Researcher: The target is a DUF3455 domain-containing protein from Cupriavidus.

Target sequence: MAISRHFDGAWLTVLGLSGVLASCATSRIAAPPDLQPADVRGTVAVLHAAGTQNYQCKRANDGQLLWTLVAPEATLTDDLGQVVVKHYAGPTWEAPDGSKITGKVLRQLPNAQTPDSIPLLLLQATSSGGPGLLSRTRYVQRLNTQGGQALPQTCTQEGQENRMPYRADYVFLE

Starting minibinder: QDDEDDEEDERMEEFLLRMLRKVREMKRRVERMLRRNGGGDGPAARILRRILERLEKIQRVLARMIQMLQSPDRV

Here is the predicted structure of the unmutated complex.
């Protein structure tokens, strides 16, 4: 006399949870349409810049003194915080593996989210180093800018220098 | 044709420098008015600070445009 139907065998599916995820939040590094080149083949890297925009007080043709941008000076890190690229005059981006690119501005837009920051950019890239991380880069986008603008006060001494802190995200596209 | 492009760039630079001088003069006037209000927080001071903020944005745009005519690769 047995009555236990013993079967629930429930195959437990483990759906685990699927957890899904959440989130991929991709970092939200989507460029405005005006800064998207038409012929992108893929993303080489997305790196986070911290550094300065370096200004020098220079005299213009009418005798006015202006804070004039001379060069960036920044380090770019990946999402793990590892330093991956150095950024400096040219503009130039250089990786430790010897790959190096220079940029030429194609378009710029004000940063509507942080209007007191340097503008967003699209640059055309040219490789000038050996093979490596940056070698196939054809475009660079500067996005999510914070800071880096010149001081609002007129400079009064020709040759005076000022380094203005900035942050940005750089997207390297092939 | 390069000579005409250079003349256009020179005229544009002169224009932008004149606008920059005007904006700088307006900024100095607004700054003096703010000092006369004692740095208060009344309606006039709030309007003047808003005007000053707009003038600073215009000044930055003018300075970038001048730099693009002189040295477009510095960014």
């Amino acid at each position: 006399m047995a009555i236990s139907r013993h079967f629930d065998g429930a195959w437990l599916t483990v759906l685990g949870l699927s957890g899904v995820l959440a989130s991929c939040a991709t970092s939200r590094i989507a460029a405005p349409p005006d800064l998207q080149p038409a012929d992108v083949r893929g993303t080489v890297a997305v790196l986070h810049a911290a550094g300065t925009q370096n200004y020098q007080c220079k005299r213009a043709n009418d005798g006015q003194l202006l804070w004039t941008l001379v060069a960036p000076e920044a380090t770019l890190t990946d999402d793990l915080g590892q330093v991956v690229v150095k950024h400096y005059a040219g503009p130039t981006w250089e990786a430790p593996d010897g790959s190096k690119i220079t940029g030429k501005v194609l378009r710029q837009l004000p940063n509507a989210q942080t209007p007191d920051s340097i503008p967003l950019l699209l640059l055309q890239a040219t490789s000038s180093g050996g093979p490596g991380l940056l070698s196939r880069t054809r475009y660079v986008q500067r996005l999510n800018t914070q800071g880096g603008q010149a001081l609002p006060q007129t400079c009064t001494q020709e040759g005076q220098e000022n380094r203005m802190p900035y942050r940005a995200d750089y997207v390297f596209l092939e | 044709q390069d000579d005409e492009d250079d003349e256009e760039d020179e005229r544009m630079e002169e224009f932008l420098l004149r606008m920059l001088r005007k904006v700088r003069e307006m900024k100095r006037r607004v700054e003096r008015m703010l000092r006369r209000n004692g740095g208060g927080d009344g309606p006039a001071a709030r309007i003047l600070r808003r005007i000053l903020e707009r003038l600073e944005k215009i000044q930055r745009v003018l300075a970038r445009m001048i730099q693009m005519l002189q040295s477009p690769d510095r960014v």

Modeller: All structures and binding effects here are model predictions, so experiments might show something different.

Researcher: What do Leu20Arg in the binder's first helix and Asp73Glu in its tail do?

Modeller: Computed binding drops sharply, and the binder cannot be placed reliably. Leu20 rests against target Leu66, a nonpolar patch that may suit charged arginine poorly. Asp73 only grazes the target, though its mutation could contribute.

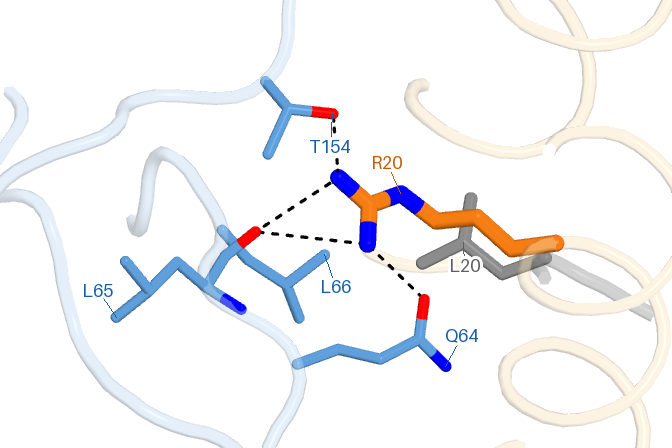
Leu20Arg near target Leu66, with the old side chain gray, the new one orange and target residues blue. Only one of the repeated predictions is pictured each time, with dashes for its possible hydrogen bonds; the text follows the consensus of the predictions, so the two can differ.

Researcher: And Leu20Phe, Arg21Leu, Glu56His and Gln59Lys?

Modeller: Predicted binding is far weaker, with no dependable pose. Leucine cannot reproduce Arg21's salt bridge to target Asp62, which may matter. The other mutations alter residues touching target Leu66 and Pro152.

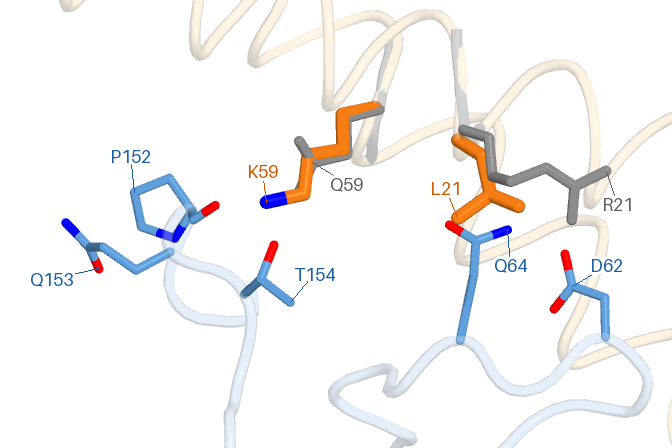
Arg21Leu and Gln59Lys overlaid on the earlier pose, near target Asp62 and Pro152.

Researcher: How about Arg36Ala, Arg64Gln, Gln67Asn and Arg74Lys?

Modeller: The modelled interaction gets stronger, making this the incumbent. In the second helix, the shorter Asn67 hydrogen-bonds to the backbone of target Trp67 as well as Leu69; amides suit exposed strand edges. Lys74 lies against target Leu69 and Val70, without arginine's close approach to the like-charged target Lys58. Binder Gln64 shifts from target Pro119 to Gln149, while position 36 stays off the interface. Any of these could contribute.

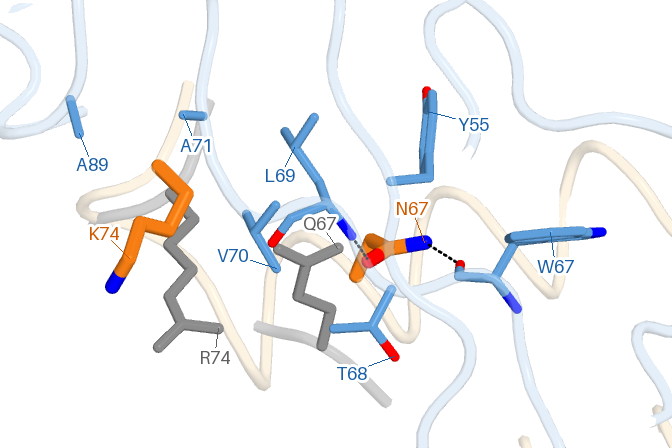
Arg74Lys and Gln67Asn beside target Trp67, Thr68, Leu69 and Val70.

Researcher: What about Leu17Phe, Arg21Lys and Arg24Glu, along the first helix?

Modeller: Computed binding falls steeply, and no convincing pose emerges. In the incumbent, Leu17 and Arg21 meet the target loop around Asp62, and Arg24 hydrogen-bonds to target Gln64, Thr154 and the Leu65 backbone. Glutamate cannot donate such bonds, one plausible cause.

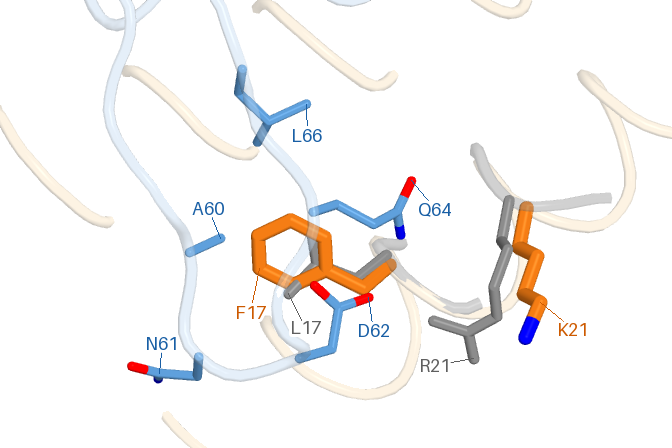
Leu17Phe and Arg21Lys near target Ala60, Asp62 and Gln64.

Researcher: Gln59Asn with Ala63Val, in the second helix?

Modeller: Predicted binding is stronger, and both carry forward. Asn59 only brushes target Pro152, where glutamine bonded to the backbone. Val63 just reaches target Leu66 and Trp67, and binder Ile66 takes over from Leu20 against Leu66. Added nonpolar bulk may help, but these light contacts explain little.

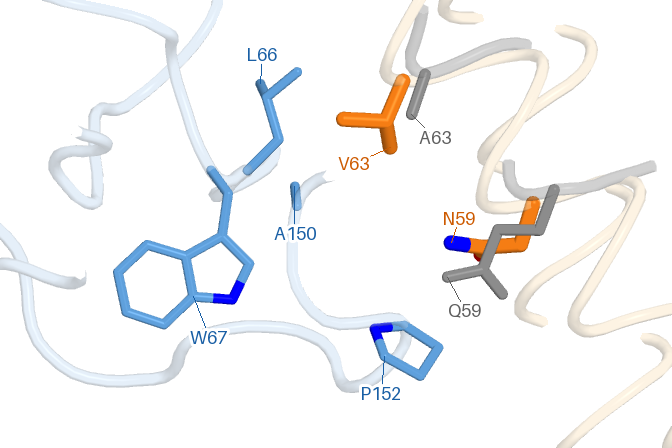
Gln59Asn and Ala63Val near target Leu66, Trp67 and Pro152.

Researcher: What happens with Leu20Met, Lys27Ile and Arg60Met?

Modeller: Computed binding goes up, giving a new incumbent. Met20 touches target Leu66 as well as Gln64. Met60 covers target Gln149 and Pro152, where arginine touched only the proline, and binder Glu56 gains contacts with Pro152 and Gln153. Ile27 sits clear. Flexible, nonpolar methionine may fit these surfaces well, though no mutation is isolated.

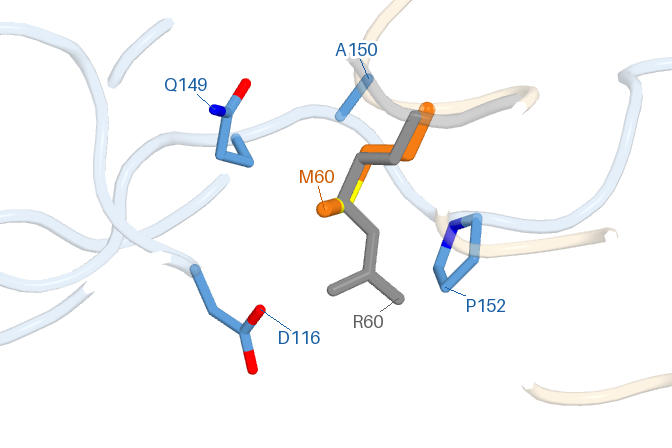
Arg60Met beside target Gln149 and Pro152.

Researcher: Take Met20Leu, Lys22Val, Arg24His and Gly42Ser.

Modeller: Predicted binding is about the same, so the incumbent stays. Leu20 keeps methionine's partners. His24 still lies against target Thr154, and hydrogen-bonds to target Gln64 in place of Thr154 and the Leu65 backbone. Positions 22 and 42 make no lasting contact.

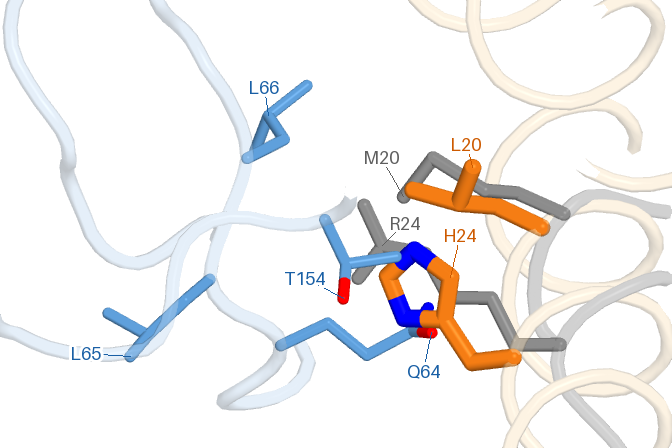
Arg24His and Met20Leu near target Gln64, Leu66 and Thr154.

Researcher: And Met20Leu and Arg24His with Glu8Arg?

Modeller: The modelled interaction is essentially unchanged, and nothing carries forward. Leu20 and His24 behave as before, and the charge reversal at position 8 lies off the interface. Leucine apparently serves about as well as methionine here.

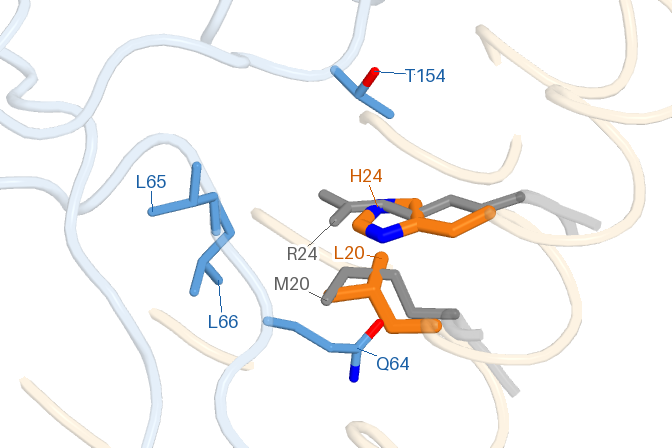
Arg24His and Met20Leu with target Gln64, Leu65, Leu66 and Thr154.

Researcher: What do Glu56Phe, Asn67Leu and Lys74Arg give?

Modeller: Much weaker predicted binding. Leu67 still touches target Thr68 and Leu69, but its side chain cannot hydrogen-bond to the strand. Phe56 loses glutamate's bond to target Gln153, and Arg74 brings positive charge near target Lys58 again. Each is a plausible cost.

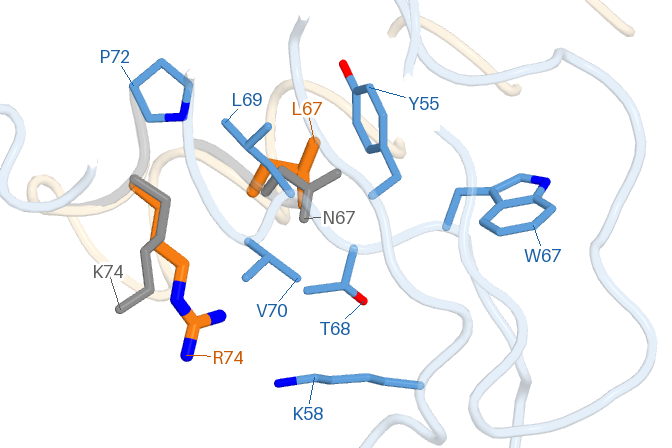
Lys74Arg and Asn67Leu near target Lys58, Thr68 and Leu69.

Researcher: How do Arg24Leu, Glu56Lys, Asn59Gln and Ser71Tyr fare?

Modeller: Computed binding goes down. Leu24 touches target Thr154 without arginine's hydrogen bonds, and Lys56 loses target Gln153. Gln59 bonds to the target's Pro152 backbone, as Asn59 does in the incumbent, and Tyr71 settles against target Thr68. The lost polar contacts may outweigh that extra packing.

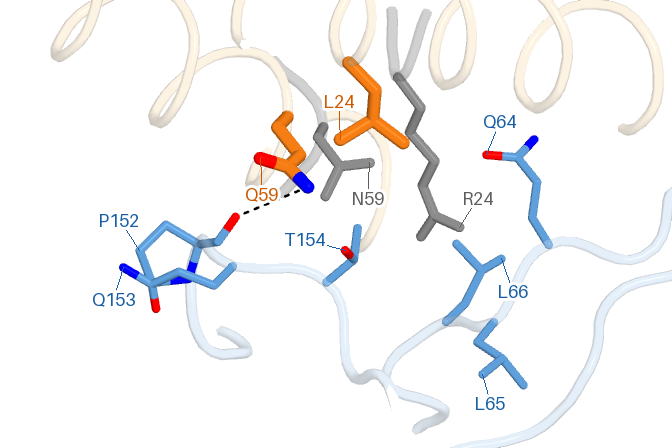
Arg24Leu and Asn59Gln near target Leu65, Pro152 and Thr154.

Researcher: What about just Arg24His and Gly42Ser?

Modeller: Computed binding holds roughly level, and the incumbent remains. His24 hydrogen-bonds to target Gln64 and Thr154, giving up the Leu65 backbone. With Ser42 in a loop off the interface, this suggests histidine can stand in for arginine, perhaps because it also donates hydrogen bonds.

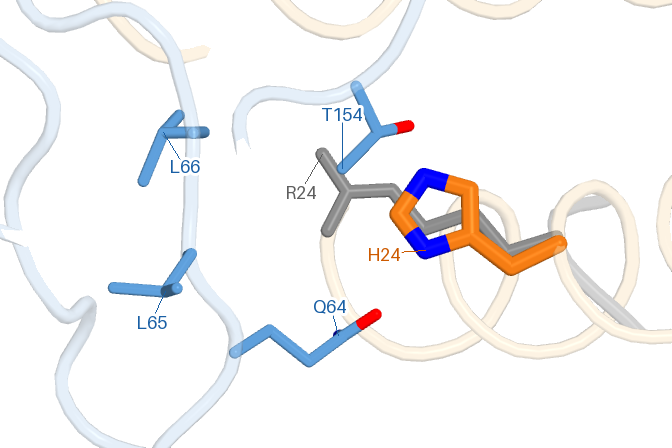
Arg24His beside target Gln64, Leu65 and Thr154.

Researcher: Met60Ala with Lys74Trp?

Modeller: The modelled interaction weakens. Little Ala60 keeps target Pro152 but misses Gln149. Trp74 leaves target Leu69 and Val70, and the binder's tail loses backbone bonds to target Gly90 and His87. The bulky ring may displace the tail, though lost methionine packing could also matter.

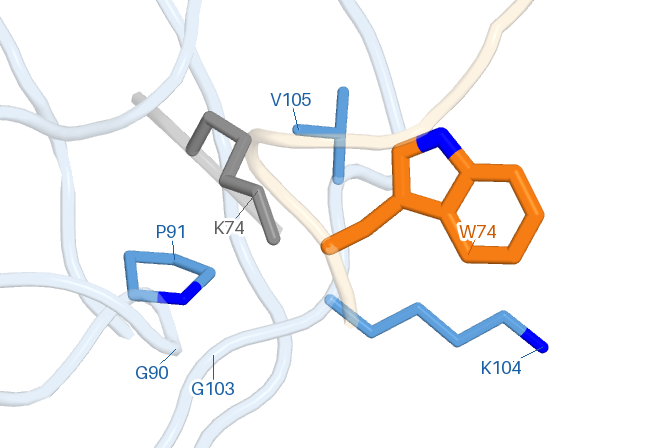
Lys74Trp near target Gly90 and Pro91, with the old binder overlaid on the new pose.

Researcher: And Arg21Leu, Glu56Ile, Asn67Phe and Met68Phe?

Modeller: Predicted binding is far weaker, and the binder's placement is uncertain. Nonpolar side chains replace those bonding to target Asp62, Gln153 and the Trp67 and Leu69 backbone, which probably costs more than hydrophobic bulk can repay.

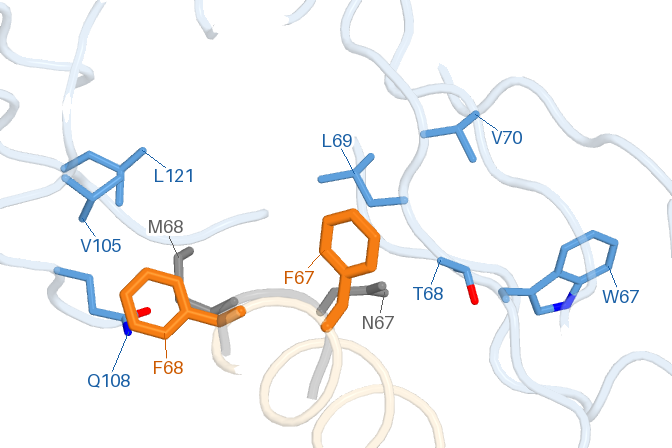
Asn67Phe and Met68Phe overlaid on the earlier pose, near target Trp67, Leu69 and Val105.

Researcher: What comes of Leu17Gln, Met68Phe and Ser71Leu?

Modeller: Computed binding declines. Polar Gln17 loses leucine's packing against target Ala60, while Phe68 keeps methionine's partners, target Val105 and Gln108. Leu71 hardly reaches the target, and the tail loses its hold on target Leu69, Val70 and Gly90. Larger neighbours may be shifting it.

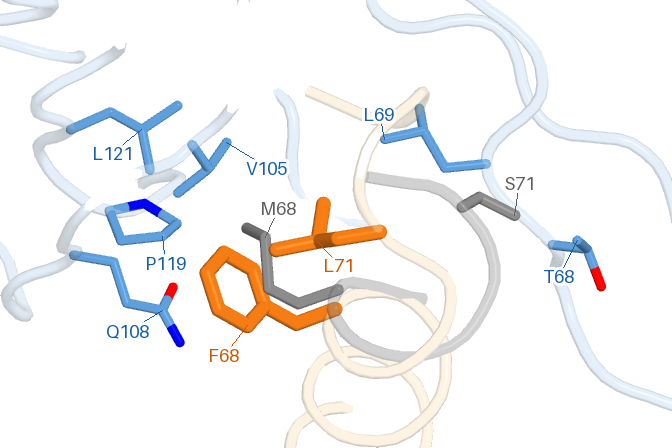
Met68Phe and Ser71Leu near target Val105 and Gln108.

Researcher: How about Glu13Ser, Arg24Asp, Gln64Asn and Ser71Thr?

Modeller: The modelled interaction gets much weaker. Ser13 loses the hydrogen bond to target Asn61, although binder Glu10 picks it up. Asp24 only grazes target Thr154, and Asn64 slips off target Gln149. These shorter side chains seem to lack reach. Thr71, like serine, makes only glancing contact.

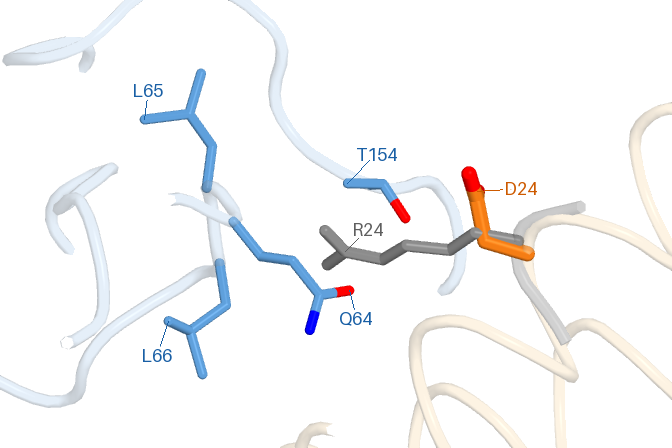
Arg24Asp near target Gln64, Leu65 and Thr154.

Researcher: And Asn59Pro, Gln64Leu, Ser71Arg and Lys74Pro?

Modeller: Predicted binding is weaker. Pro59 loses the bond to the target's Pro152 backbone and may distort the helix, as binder Glu56 also lets go. Leu64 loses target Gln149, Pro74 loses target Val70, and Arg71 finds no steady partner. New hydrogen bonds elsewhere apparently fail to compensate.

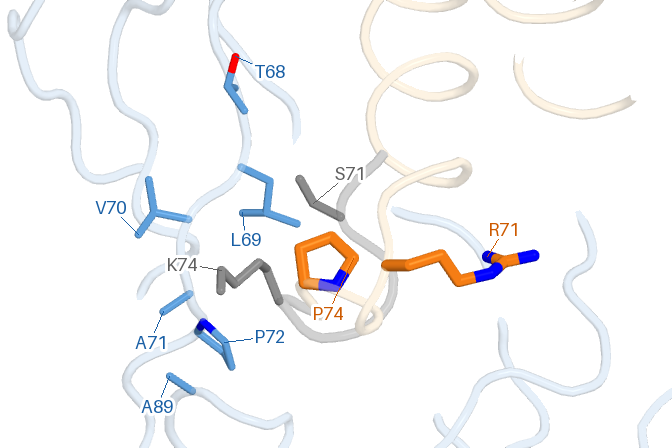
Lys74Pro and Ser71Arg near target Thr68, Leu69 and Val70.

Researcher: Which design comes out best?

Modeller: The incumbent, with a confidently modelled interface and far stronger predicted binding than the start. It carries Leu20Met, Lys27Ile, Arg36Ala, Gln59Asn, Arg60Met, Ala63Val, Arg64Gln, Gln67Asn and Arg74Lys.

Final sequence: QDDEDDEEDERMEEFLLRMMRKVREMIRRVERMLRANGGGDGPAARILRRILERLEKINMVLVQMINMLQSPDKV

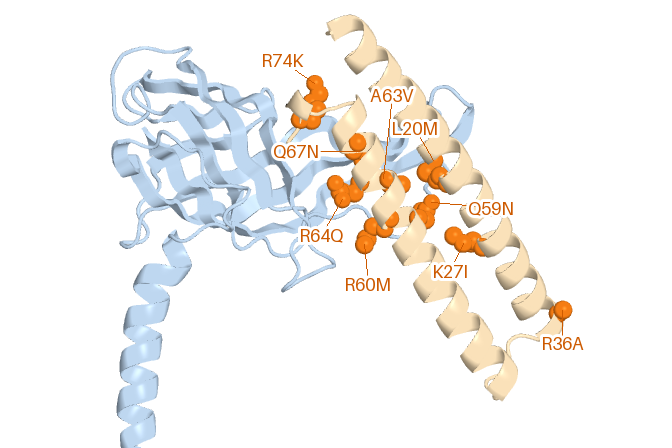
The final complex, with the target pale blue, the binder pale orange and side chains that differ from the start as orange spheres.

Researcher: What does this target want from a binder?

Modeller: Mutations come in groups, so individual preferences are inferences. The predictions favor nonpolar packing flanked by hydrogen bonds. On the first helix, that means Leu17 against target Ala60, leucine or methionine at 20 against Leu66, Arg21 paired with Asp62, and arginine or histidine at 24 near Thr154.

On the second, they favor Glu56, an amide at 59, Met60 and Gln64 along the target's Gln149 to Gln153 loop, Val63 against Leu66 and Trp67, and Asn67 bonding to the strand backbone. The tail appears to suit a small residue at 71 and lysine at 74, with its own backbone meeting target His87 and Gly90.

They argue against charge at 20, acids at 24, nonpolar replacements at 21, 24, 56 or 67, proline at 59, and tryptophan or arginine at 74.